A nanobody on a YwqK family antitoxin: mutations and their predicted effects

The target is the toxin-antitoxin system YwqK family antitoxin from Flavobacteriaceae: YFNGLEEGTTKKWYANKQLAEKRLYVDGKKEGIHKGWWENGNKKFEFAVSNDEYTNEFKEWNSNGLLVKHFHYKNGQENGSQKLFYENGKVKANYVIINGKRYGLLGTKNCKNVSDSIFNSK

The starting nanobody, with residues numbered sequentially along the chain: QVQLQESGGGLVQPGGSLRLSCIASGRTSEINFMGWFRQVPGKERTFVSGIFSEGGGTYYVNSVKGRFTISRDRAKNTVYLQMNSLKPEDTAVYYCAALLNNSSDFYWGQGTQVTVSS

Modelled complex:
């Protein structure tokens, strides 16, 4: 796992020489599309940032190539469709963020208004 | 592209009822969440109620809980809002909205006027 440091773009590698991360900085702040990979070369994450804040899509995959997280952001905050998946592909969470409020399921339970205490107790 | 067509608005006395309907067409298999927003002139459009396509349940803002019921007919790609015990404060243009699985932006209907007047 090696660190490559360039003006604007930084890269990190695993010990086996596989590219692990590729990030962009402008004036010391994260910008653009940031990407990561597992040691086997499969995608690990891909997300957009502007001025150190998440924006648009945020995606994560497991090492077998299955999408496990698909979030959306606006001005650094969750906004719109937010999904999590178990390793077997089943939906783990499916909620929407509307004006900063969460509606939907967090986890496997089928509840009309999911309690934040269920997730906070972890 | 998703098209939404609303109907069912109108004039009603306080305490009365209306049922809004919204028919979705186009990329309906990709819809994750459908619901209703409302807008009073000079103010921002605000969330009223919504329903998930799969397993996510139904949701309401506090001001309409117990009075409004959202439901759907999957075969007709239609979402309904049953509005009971209507109050003058419920007067607004009601918009149907749909959110696709891979989007943070809603598709919108044309709006239907609901007027509750004594």
């Amino acid at each position: 796992y090696f660190n490559g440091l360039e003006e604007g773009t930084t890269k990190k590698w695993y010990a086996n020489k596989q590219l692990a991360e590729k990030r962009l900085y402008v004036d010391g702040k994260k910008e653009g599309i940031h990407k990561g990979w597992w040691e086997n070369g499969n995608k690990k994450f891909e997300f957009a940032v502007s001025n150190d804040e998440y924006t648009n899509e945020f995606k994560e995959w497991n090492s077998n190539g299955l999408l496990v997280k698909h979030f959306h952001y606006k001005n650094g905050q969750e906004n719109g469709s937010q999904k999590l998946f178990y390793e077997n592909g089943k939906v783990k969470a499916n909620y929407v963020i509307i004006n900063g409020k969460r509606y939907g399921l967090l986890g496997t339970k089928n509840c009309k208004n999911v309690s934040d205490s269920i997730f906070n107790s972890k | 592209q998703v098209q939404l067509q609303e109907s069912g608005g109108g004039l009603v006395q306080p305490g009365g009822s209306l049922r809004l309907s919204c028919i979705a067409s186009g990329r309906t298999s990709e819809i994750n969440f459908m619901g209703w927003f409302r807008q009073v002139p000079g103010k921002e459009r605000t969330f009223v109620s919504g329903i998930f396509s799969e397993g996510g349940g139904t949701y309401y803002v506090n001001s309409v809980k117990g009075r409004f019921t959202i439901s759907r007919d999957r075969a007709k790609n239609t979402v309904y809002l049953q509005m009971n015990s209507l109050k003058p404060e419920d007067t607004a243009v009601y918009y149907c909205a749909a959110l696709l699985n891979n989007s943070s932006d809603f598709y919108w209907g044309q709006g239907t006027q609901v007027t509750v007047s004594s």

Every structure described here is a computed model, and every verdict on binding is a prediction drawn from the score of a modelled interface, not a measurement.

The first variant carried three mutations, G55N, Y59E and S104N. In CDR2, the binder's Gly55 made only slight contact with the target's Leu105 and Asn110, while Tyr59 lay against Tyr103 and Gly104 and hydrogen-bonded to the backbone of Gly104. In CDR3, Ser104 rested on His72. By the score, the variant was level with the starting design, which therefore stayed as the working design. Asn55 found no steady partner, and Glu59 kept both of the contacts that Tyr59 had made. Asn104 stayed against His72 and added hydrogen bonds to Asn79 and to the backbone of Tyr73. Elsewhere, Phe33 lost its contact with Ile98, and Asn101 lost a backbone hydrogen bond to Ser81. The polar gains at 104 may have been offset by those losses, though the shares of the three mutations cannot be separated.

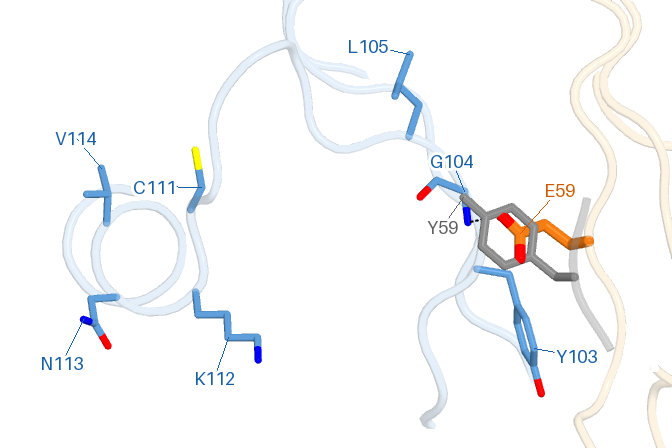
Close-up of Y59E, with the old side chain in gray, the new one in orange and target residues including Tyr103 and Gly104 in blue. Only one of the repeated predictions is pictured each time, with dashes for its possible hydrogen bonds; a bond that most other predictions lack is treated as absent in the text.

The second variant had one mutation, F52S, in CDR2. Phe52 reached across a broad patch of the target, touching Asn94, Tyr95, Val96, Tyr103 and Gly104. The variant was far inferior by the score, and the working design was unchanged. The model did not settle on a trustworthy placement, so no new contacts can be described for Ser52. A likely reason is size and polarity: serine is too small and too polar to replace a large hydrophobic side chain on this patch.

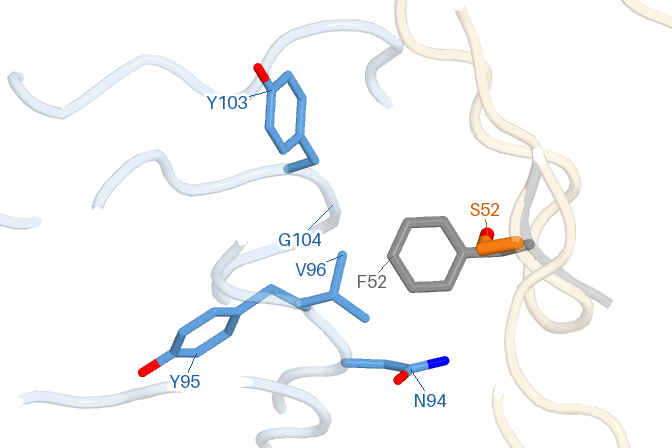
Close-up of F52S, with the variant laid onto the earlier design's pose, near Asn94, Tyr95, Val96, Tyr103 and Gly104.

Next came Y59R, made alone. In the working design, Tyr59 combined contact with Tyr103 and Gly104 with a hydrogen bond to the backbone of Gly104. By the score, the arginine variant proved far inferior and was set aside. It had no reliable modelled placement, so its contacts remain unknown. Arginine, long and positively charged, may not have been able to keep the pairing of contact and hydrogen bond that tyrosine made, and that glutamate had preserved in the first variant.

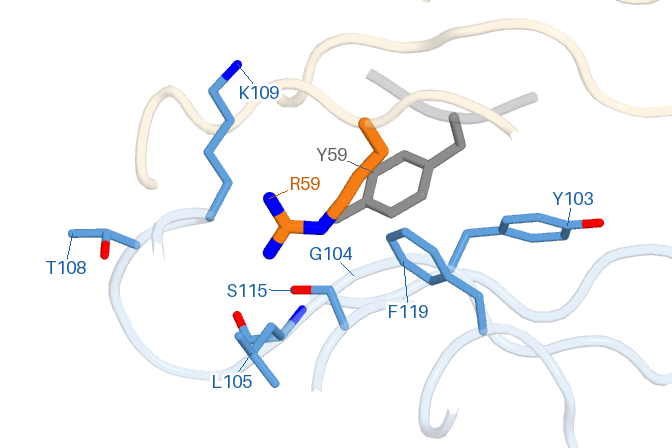
Close-up of Y59R, with target residues including Tyr103, Gly104 and Leu105.

The fourth variant joined G55E to S104Q. Gly55 still had only its slight contact with Leu105 and Asn110, and Ser104 still rested on His72. This pair was superior by the score and became the working design. Glu55 now lay against Leu105. Gln104 stayed on His72 while hydrogen-bonding to Asn56, to Asn79 and to the backbone of Tyr73. Two bonds to Ser81 disappeared, one from Asn32 and one from the backbone of Asn101. Glutamine's longer polar side chain probably helped it reach more partners than serine could, but the two mutations were made together and neither can claim the gain.

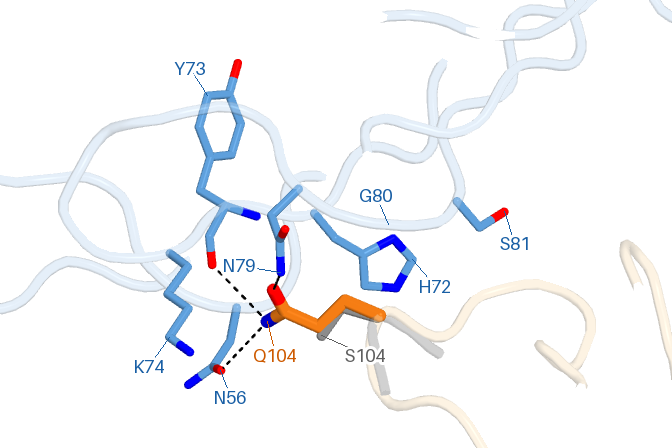
Close-up of S104Q, with target residues including Asn56, His72, Tyr73 and Asn79.

F33L followed, a single mutation in CDR1, where Phe33 sat against Val96 and Ile98. The score placed this variant as superior, and Leu33 was carried forward. Leucine itself touched only Val96. Around it, however, Asn32 regained a hydrogen bond to Ser81, Leu100 formed a backbone hydrogen bond to Ser81, and Asn101 came to rest on Lys83. The smaller side chain may have given its neighbors room to settle, which would explain how a residue with fewer contacts of its own could still accompany a better prediction.

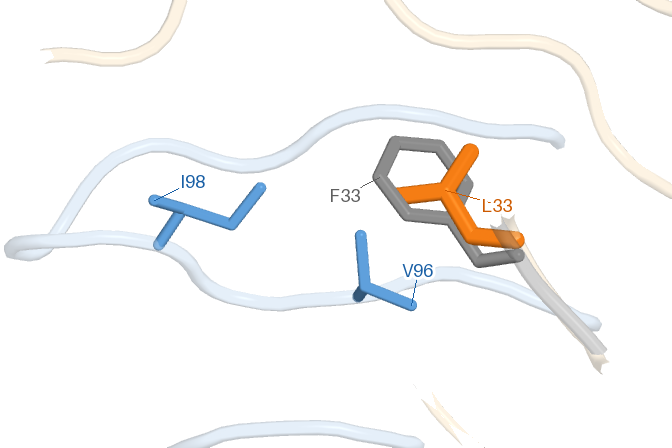
Close-up of F33L, with target residues Val96 and Ile98.

The sixth variant changed three CDR3 positions at once: L99Y, S103P and F106E. Leu99 lay against Gly80, Ser81 and Val96. Ser103 used its backbone to hydrogen-bond with Ser81, including a bond to that residue's backbone. Phe106 covered Ile98. Far inferior by the score, the variant left the working design as it was. None of the three new residues had a dependable modelled position. Placing a charged glutamate where a hydrophobic ring had met Ile98 is a plausible contributor, but the three mutations cannot be told apart.

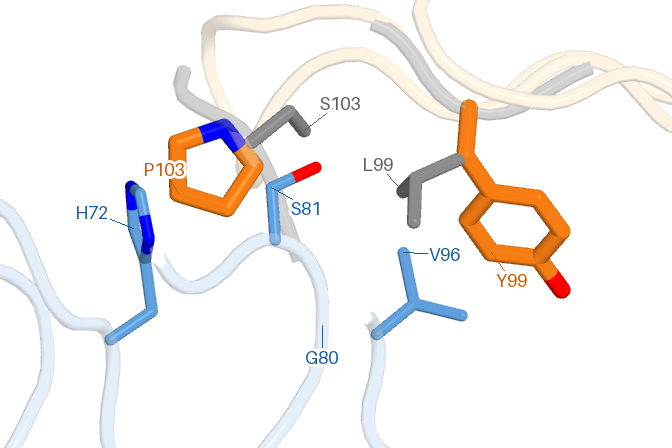
Close-up of S103P and L99Y, with the variant laid onto the earlier design's pose, near His72, Gly80, Ser81 and Val96.

The seventh variant combined F52M, E54I and N101Q. Phe52 covered the same five residues as before, and Glu54, also in CDR2, had no steady contact. In CDR3, Asn101 hydrogen-bonded to Lys83 and lay against it, with a backbone hydrogen bond to Ser81 as well. The combination was superior by the score and became the working design. Met52 kept all five of phenylalanine's contacts. Ile54 now touched Asn94, Gly104, Leu105 and Val114. Gln101 held Lys83, lay against Asp116 and hydrogen-bonded to that residue's backbone, though the bond to Ser81 was gone. The whole binder shifted: Thr28 gained a backbone hydrogen bond to Ser117, and Ile31 paired backbone to backbone with Ile118 while resting on it. Glu55 lost its contact with Leu105. Exchanging a charged residue for a hydrophobic one beside Leu105 and Val114 probably suited the surface, but the gain belongs to the group.

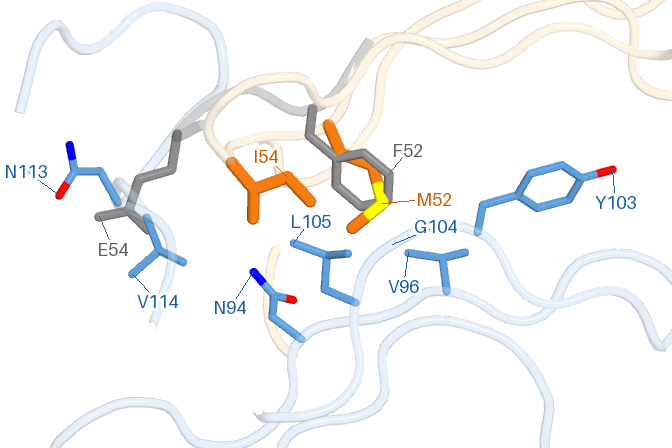
Close-up of F52M and E54I, with the old binder laid onto the new pose, near target residues including Asn94, Val96, Leu105 and Val114.

N102V was then tested alone in CDR3. Asn102 lay against His70 and hydrogen-bonded to it, while its backbone bonded to His72. By the score this variant was far inferior, so Asn102 remained. The model offered no trustworthy placement from which to read valine's contacts. Valine's side chain is nonpolar and cannot form the hydrogen bond that asparagine made to His70, which is the likeliest reason.

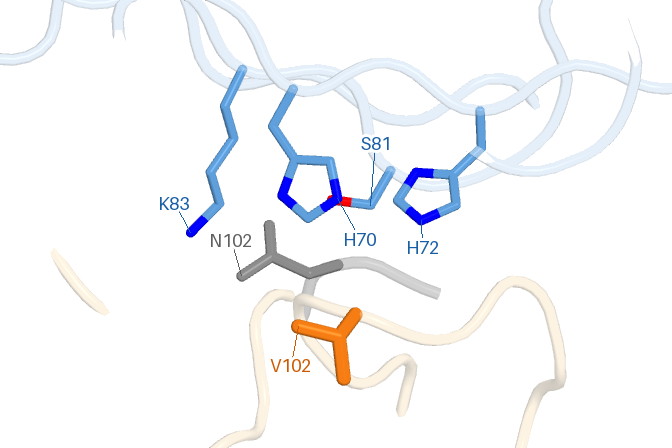
Close-up of N102V, with target residues His70, His72, Ser81 and Lys83.

Y59R was tried in this altered background too. Tyr59 still touched Tyr103 and Gly104 and hydrogen-bonded to the backbone of Gly104. Once more the variant was far inferior by the score and was not kept. Its placement was again too uncertain to show what Arg59 touched. The earlier inference still fits: arginine may be unable to keep both the contact and the hydrogen bond.

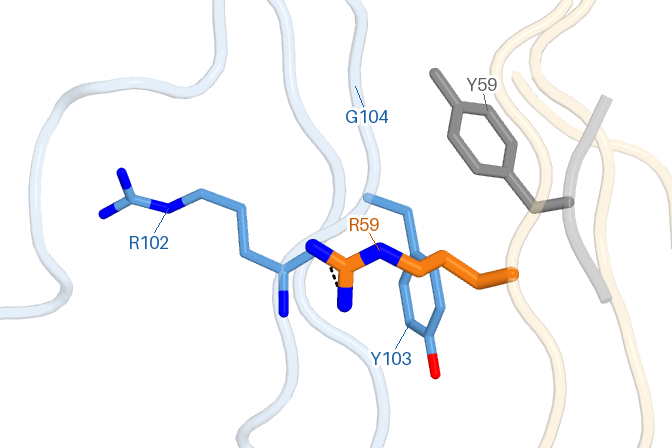
Close-up of Y59R, with target residues Arg102, Tyr103 and Gly104.

The tenth variant carried N32L in CDR1. Asn32 had one listed contact, a hydrogen bond to Ser81. The leucine variant was superior by the score and became the working design. Leu32 gave up that bond and lay against Ser81 and Val96 instead, while Asn102 gained a hydrogen bond to Lys83. Leucine's hydrophobic side chain probably suits Val96 better than asparagine's polar one.

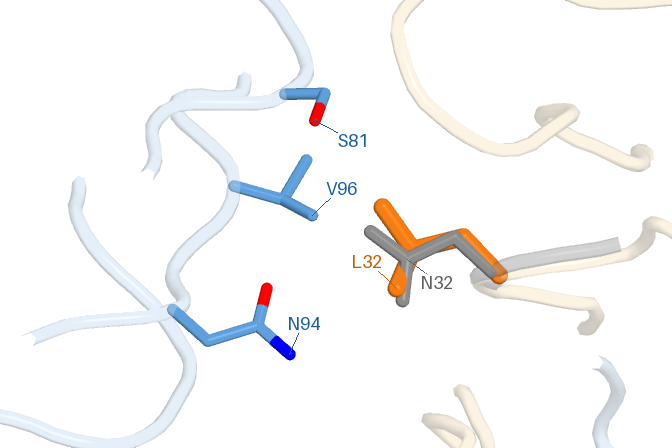
Close-up of N32L, with target residues Ser81, Asn94 and Val96.

The next variant brought in three aspartates: E30D, Q101D and N102D. Glu30, in CDR1, had slight contact with Asp116 and Ser117. Gln101 hydrogen-bonded to Lys83 and to the backbones of Ser115 and Asp116, and also lay against Asp116. Asn102 rested on His70, hydrogen-bonded to Lys83, and used its backbone to bond to His72 and Ser81. Judged by the score, the variant was far inferior, and the working design stood. Asp101 and Asp102 each formed a salt bridge with Lys83, and Asp102 also bonded to His70 while keeping its other contacts. But Asp101 lost its links to Ser115 and Asp116, Ser53 lost a backbone pairing with Ser115, and Gln104 lost contact with Asn79. Added negative charge near the target's own Asp116 may have been unfavorable, although the three changes cannot be separated.

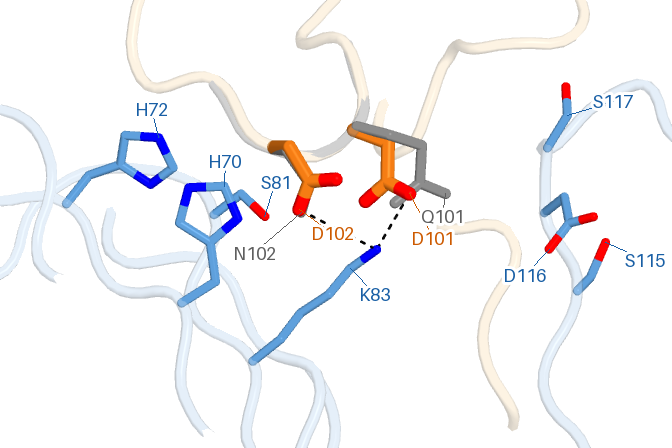
Close-up of N102D and Q101D, with target residues including His70, Lys83, Ser115 and Asp116.

M52F and Q101N came as a pair, restoring the starting residues at both positions. Met52 lay against Asn94, Tyr95, Val96 and Gly104, and Gln101 held Lys83, Ser115 and Asp116 as described above. The score rated the pair far inferior, so Met52 and Gln101 stayed. Phe52 retained all four of methionine's contacts, whereas Asn101 kept only the bond to Lys83. Ser53 lost its backbone pairing with Ser115, Glu55 lost one with Asn113, and Ile54 lost contact with Gly104. Asparagine's shorter side chain may explain the lost reach at 101, but the pair does not show which mutation mattered more.

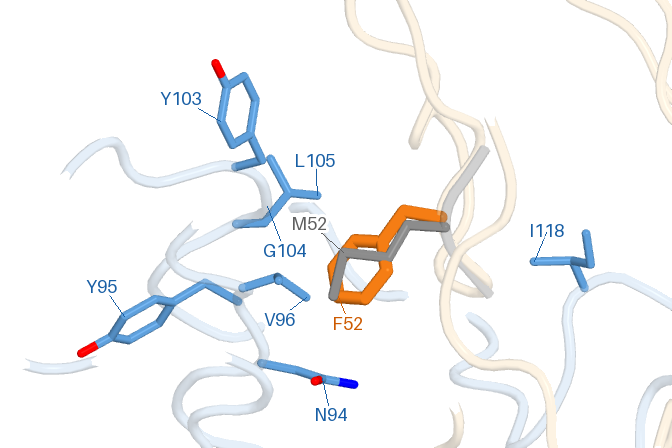
Close-up of M52F, with target residues including Asn94, Tyr95, Val96 and Gly104.

The thirteenth variant combined I31L, Y59D and F106T. Ile31 paired backbone to backbone with Ile118 and lay against Ile118 and Phe119. Tyr59 touched Tyr103 and bonded to the backbone of Gly104, and Phe106 covered Ile98. This variant was far inferior by the score and was dropped. Its modelled placement was too unsure to give contacts. Threonine is smaller and more polar than phenylalanine, perhaps a poor exchange against Ile98, but the result belongs to all three mutations.

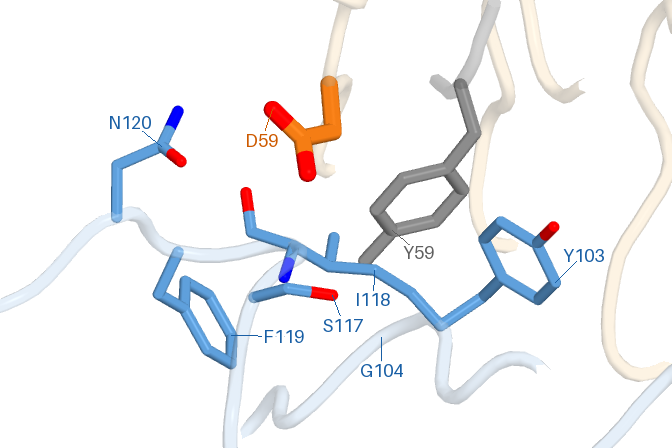
Close-up of Y59D, with target residues including Tyr103, Gly104, Ile118 and Phe119.

Another trio followed: Y59K, Q104F and F106W. Tyr59 and Phe106 had the contacts just described. Gln104 hydrogen-bonded to Asn56, Asn79 and the backbone of Tyr73, and lay against His72 and Asn79. The trio was far inferior by the score, leaving the working design in place. No contacts could be read with confidence. Phenylalanine's side chain cannot replace glutamine's hydrogen bonds, a probable cost at 104, though the blame cannot be divided.

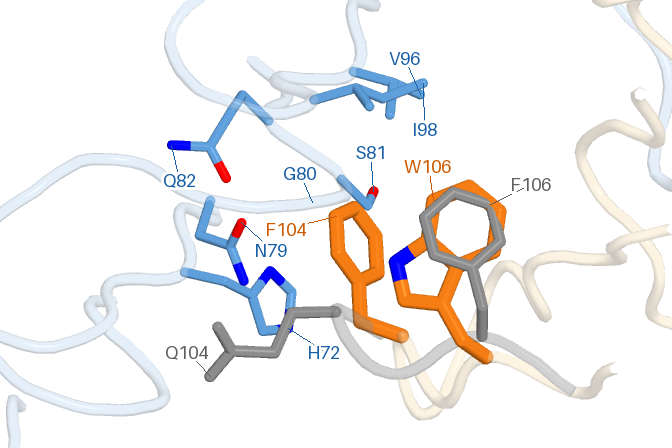
Close-up of Q104F and F106W, with the variant laid onto the earlier design's pose, near target residues including His72, Asn79, Val96 and Ile98.

Y59I tested position 59 alone, against the same tyrosine contacts with Tyr103 and Gly104. It too was far inferior by the score, and Tyr59 was retained. Ile59 still rested on Tyr103 but lost the hydrogen bond to Gly104. The binder shifted, and Thr28 and Ile31 lost their contacts with Ser117 and Ile118. Isoleucine has no polar group in its side chain to make the missing bond, which probably contributed.

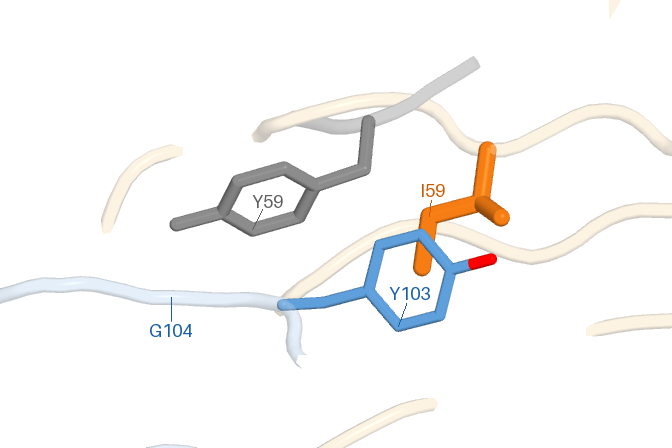
Close-up of Y59I, with target residues Tyr103 and Gly104.

The sixteenth variant paired L33W with I51A. Leu33 lay against Val96 and Ile98, and Ile51, in CDR2, against Ile118. By the score the pair was far inferior and was not adopted. The model gave no firm position for either new residue. Tryptophan may be too bulky for a site where leucine had been favored over phenylalanine, but the loss of Ile51 cannot be excluded as a cause.

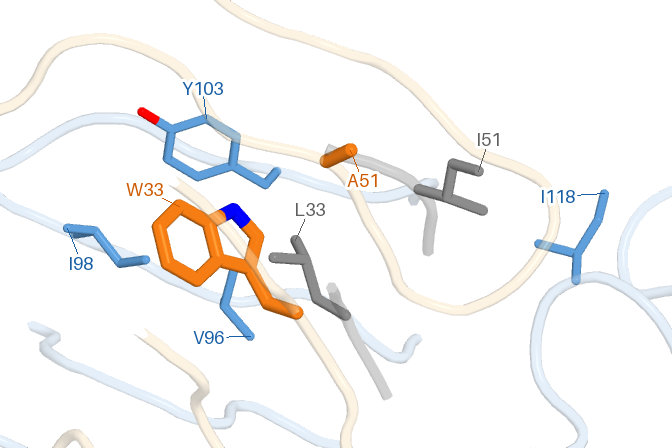
Close-up of L33W and I51A, with target residues Val96, Ile98, Tyr103 and Ile118.

The best design overall was therefore the one that gained N32L, with G55E, S104Q, F33L, F52M, E54I and N101Q already in place. It was far superior to the starting design by the score, which remains a prediction: QVQLQESGGGLVQPGGSLRLSCIASGRTSEILLMGWFRQVPGKERTFVSGIMSIEGGTYYVNSVKGRFTISRDRAKNTVYLQMNSLKPEDTAVYYCAALLQNSQDFYWGQGTQVTVSS

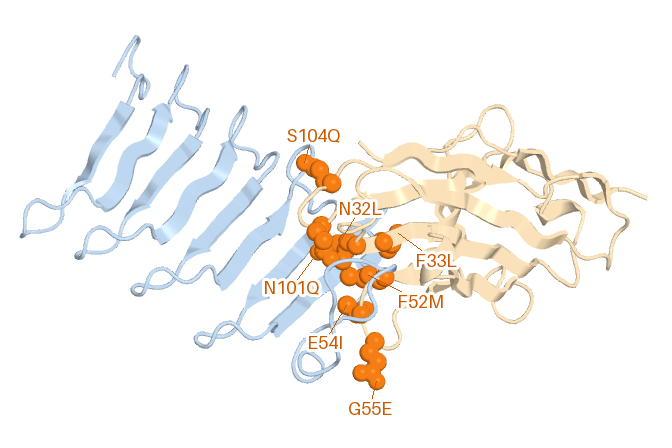
The whole final complex, with the target in pale blue, the binder in pale orange and the side chains that differ from the start as orange spheres.

What this target wants, as far as the predictions favor anything, is a hydrophobic center with well-placed polar contacts around it. Position 52 needs a large hydrophobic side chain over Asn94, Tyr95, Val96 and Gly104; both phenylalanine and methionine served there, while serine did not. Leucine is favored at 32 and 33, near Val96, and bulk at 33 looks risky. Ile54 fits beside Leu105 and Val114, although it arrived in a group. Phe106 covers Ile98, and every variant that replaced it was far inferior, always alongside other mutations.

Tyrosine is the safest choice at 59, where it joins contact with Tyr103 to a hydrogen bond with Gly104. Arginine and isoleucine each failed there alone by the score, while glutamate came out level only in company and in the starting background. Position 102 calls for asparagine near His70 and Lys83: valine alone was far inferior, and aspartate was too, as part of a group. Long, uncharged polar side chains look best at 101 and 104, where glutamine reaches several partners, though neither was tested alone. The predictions advise against small polar residues at 52, a nonpolar side chain at 102, and trusting new salt bridges to Lys83 to make up for contacts lost elsewhere.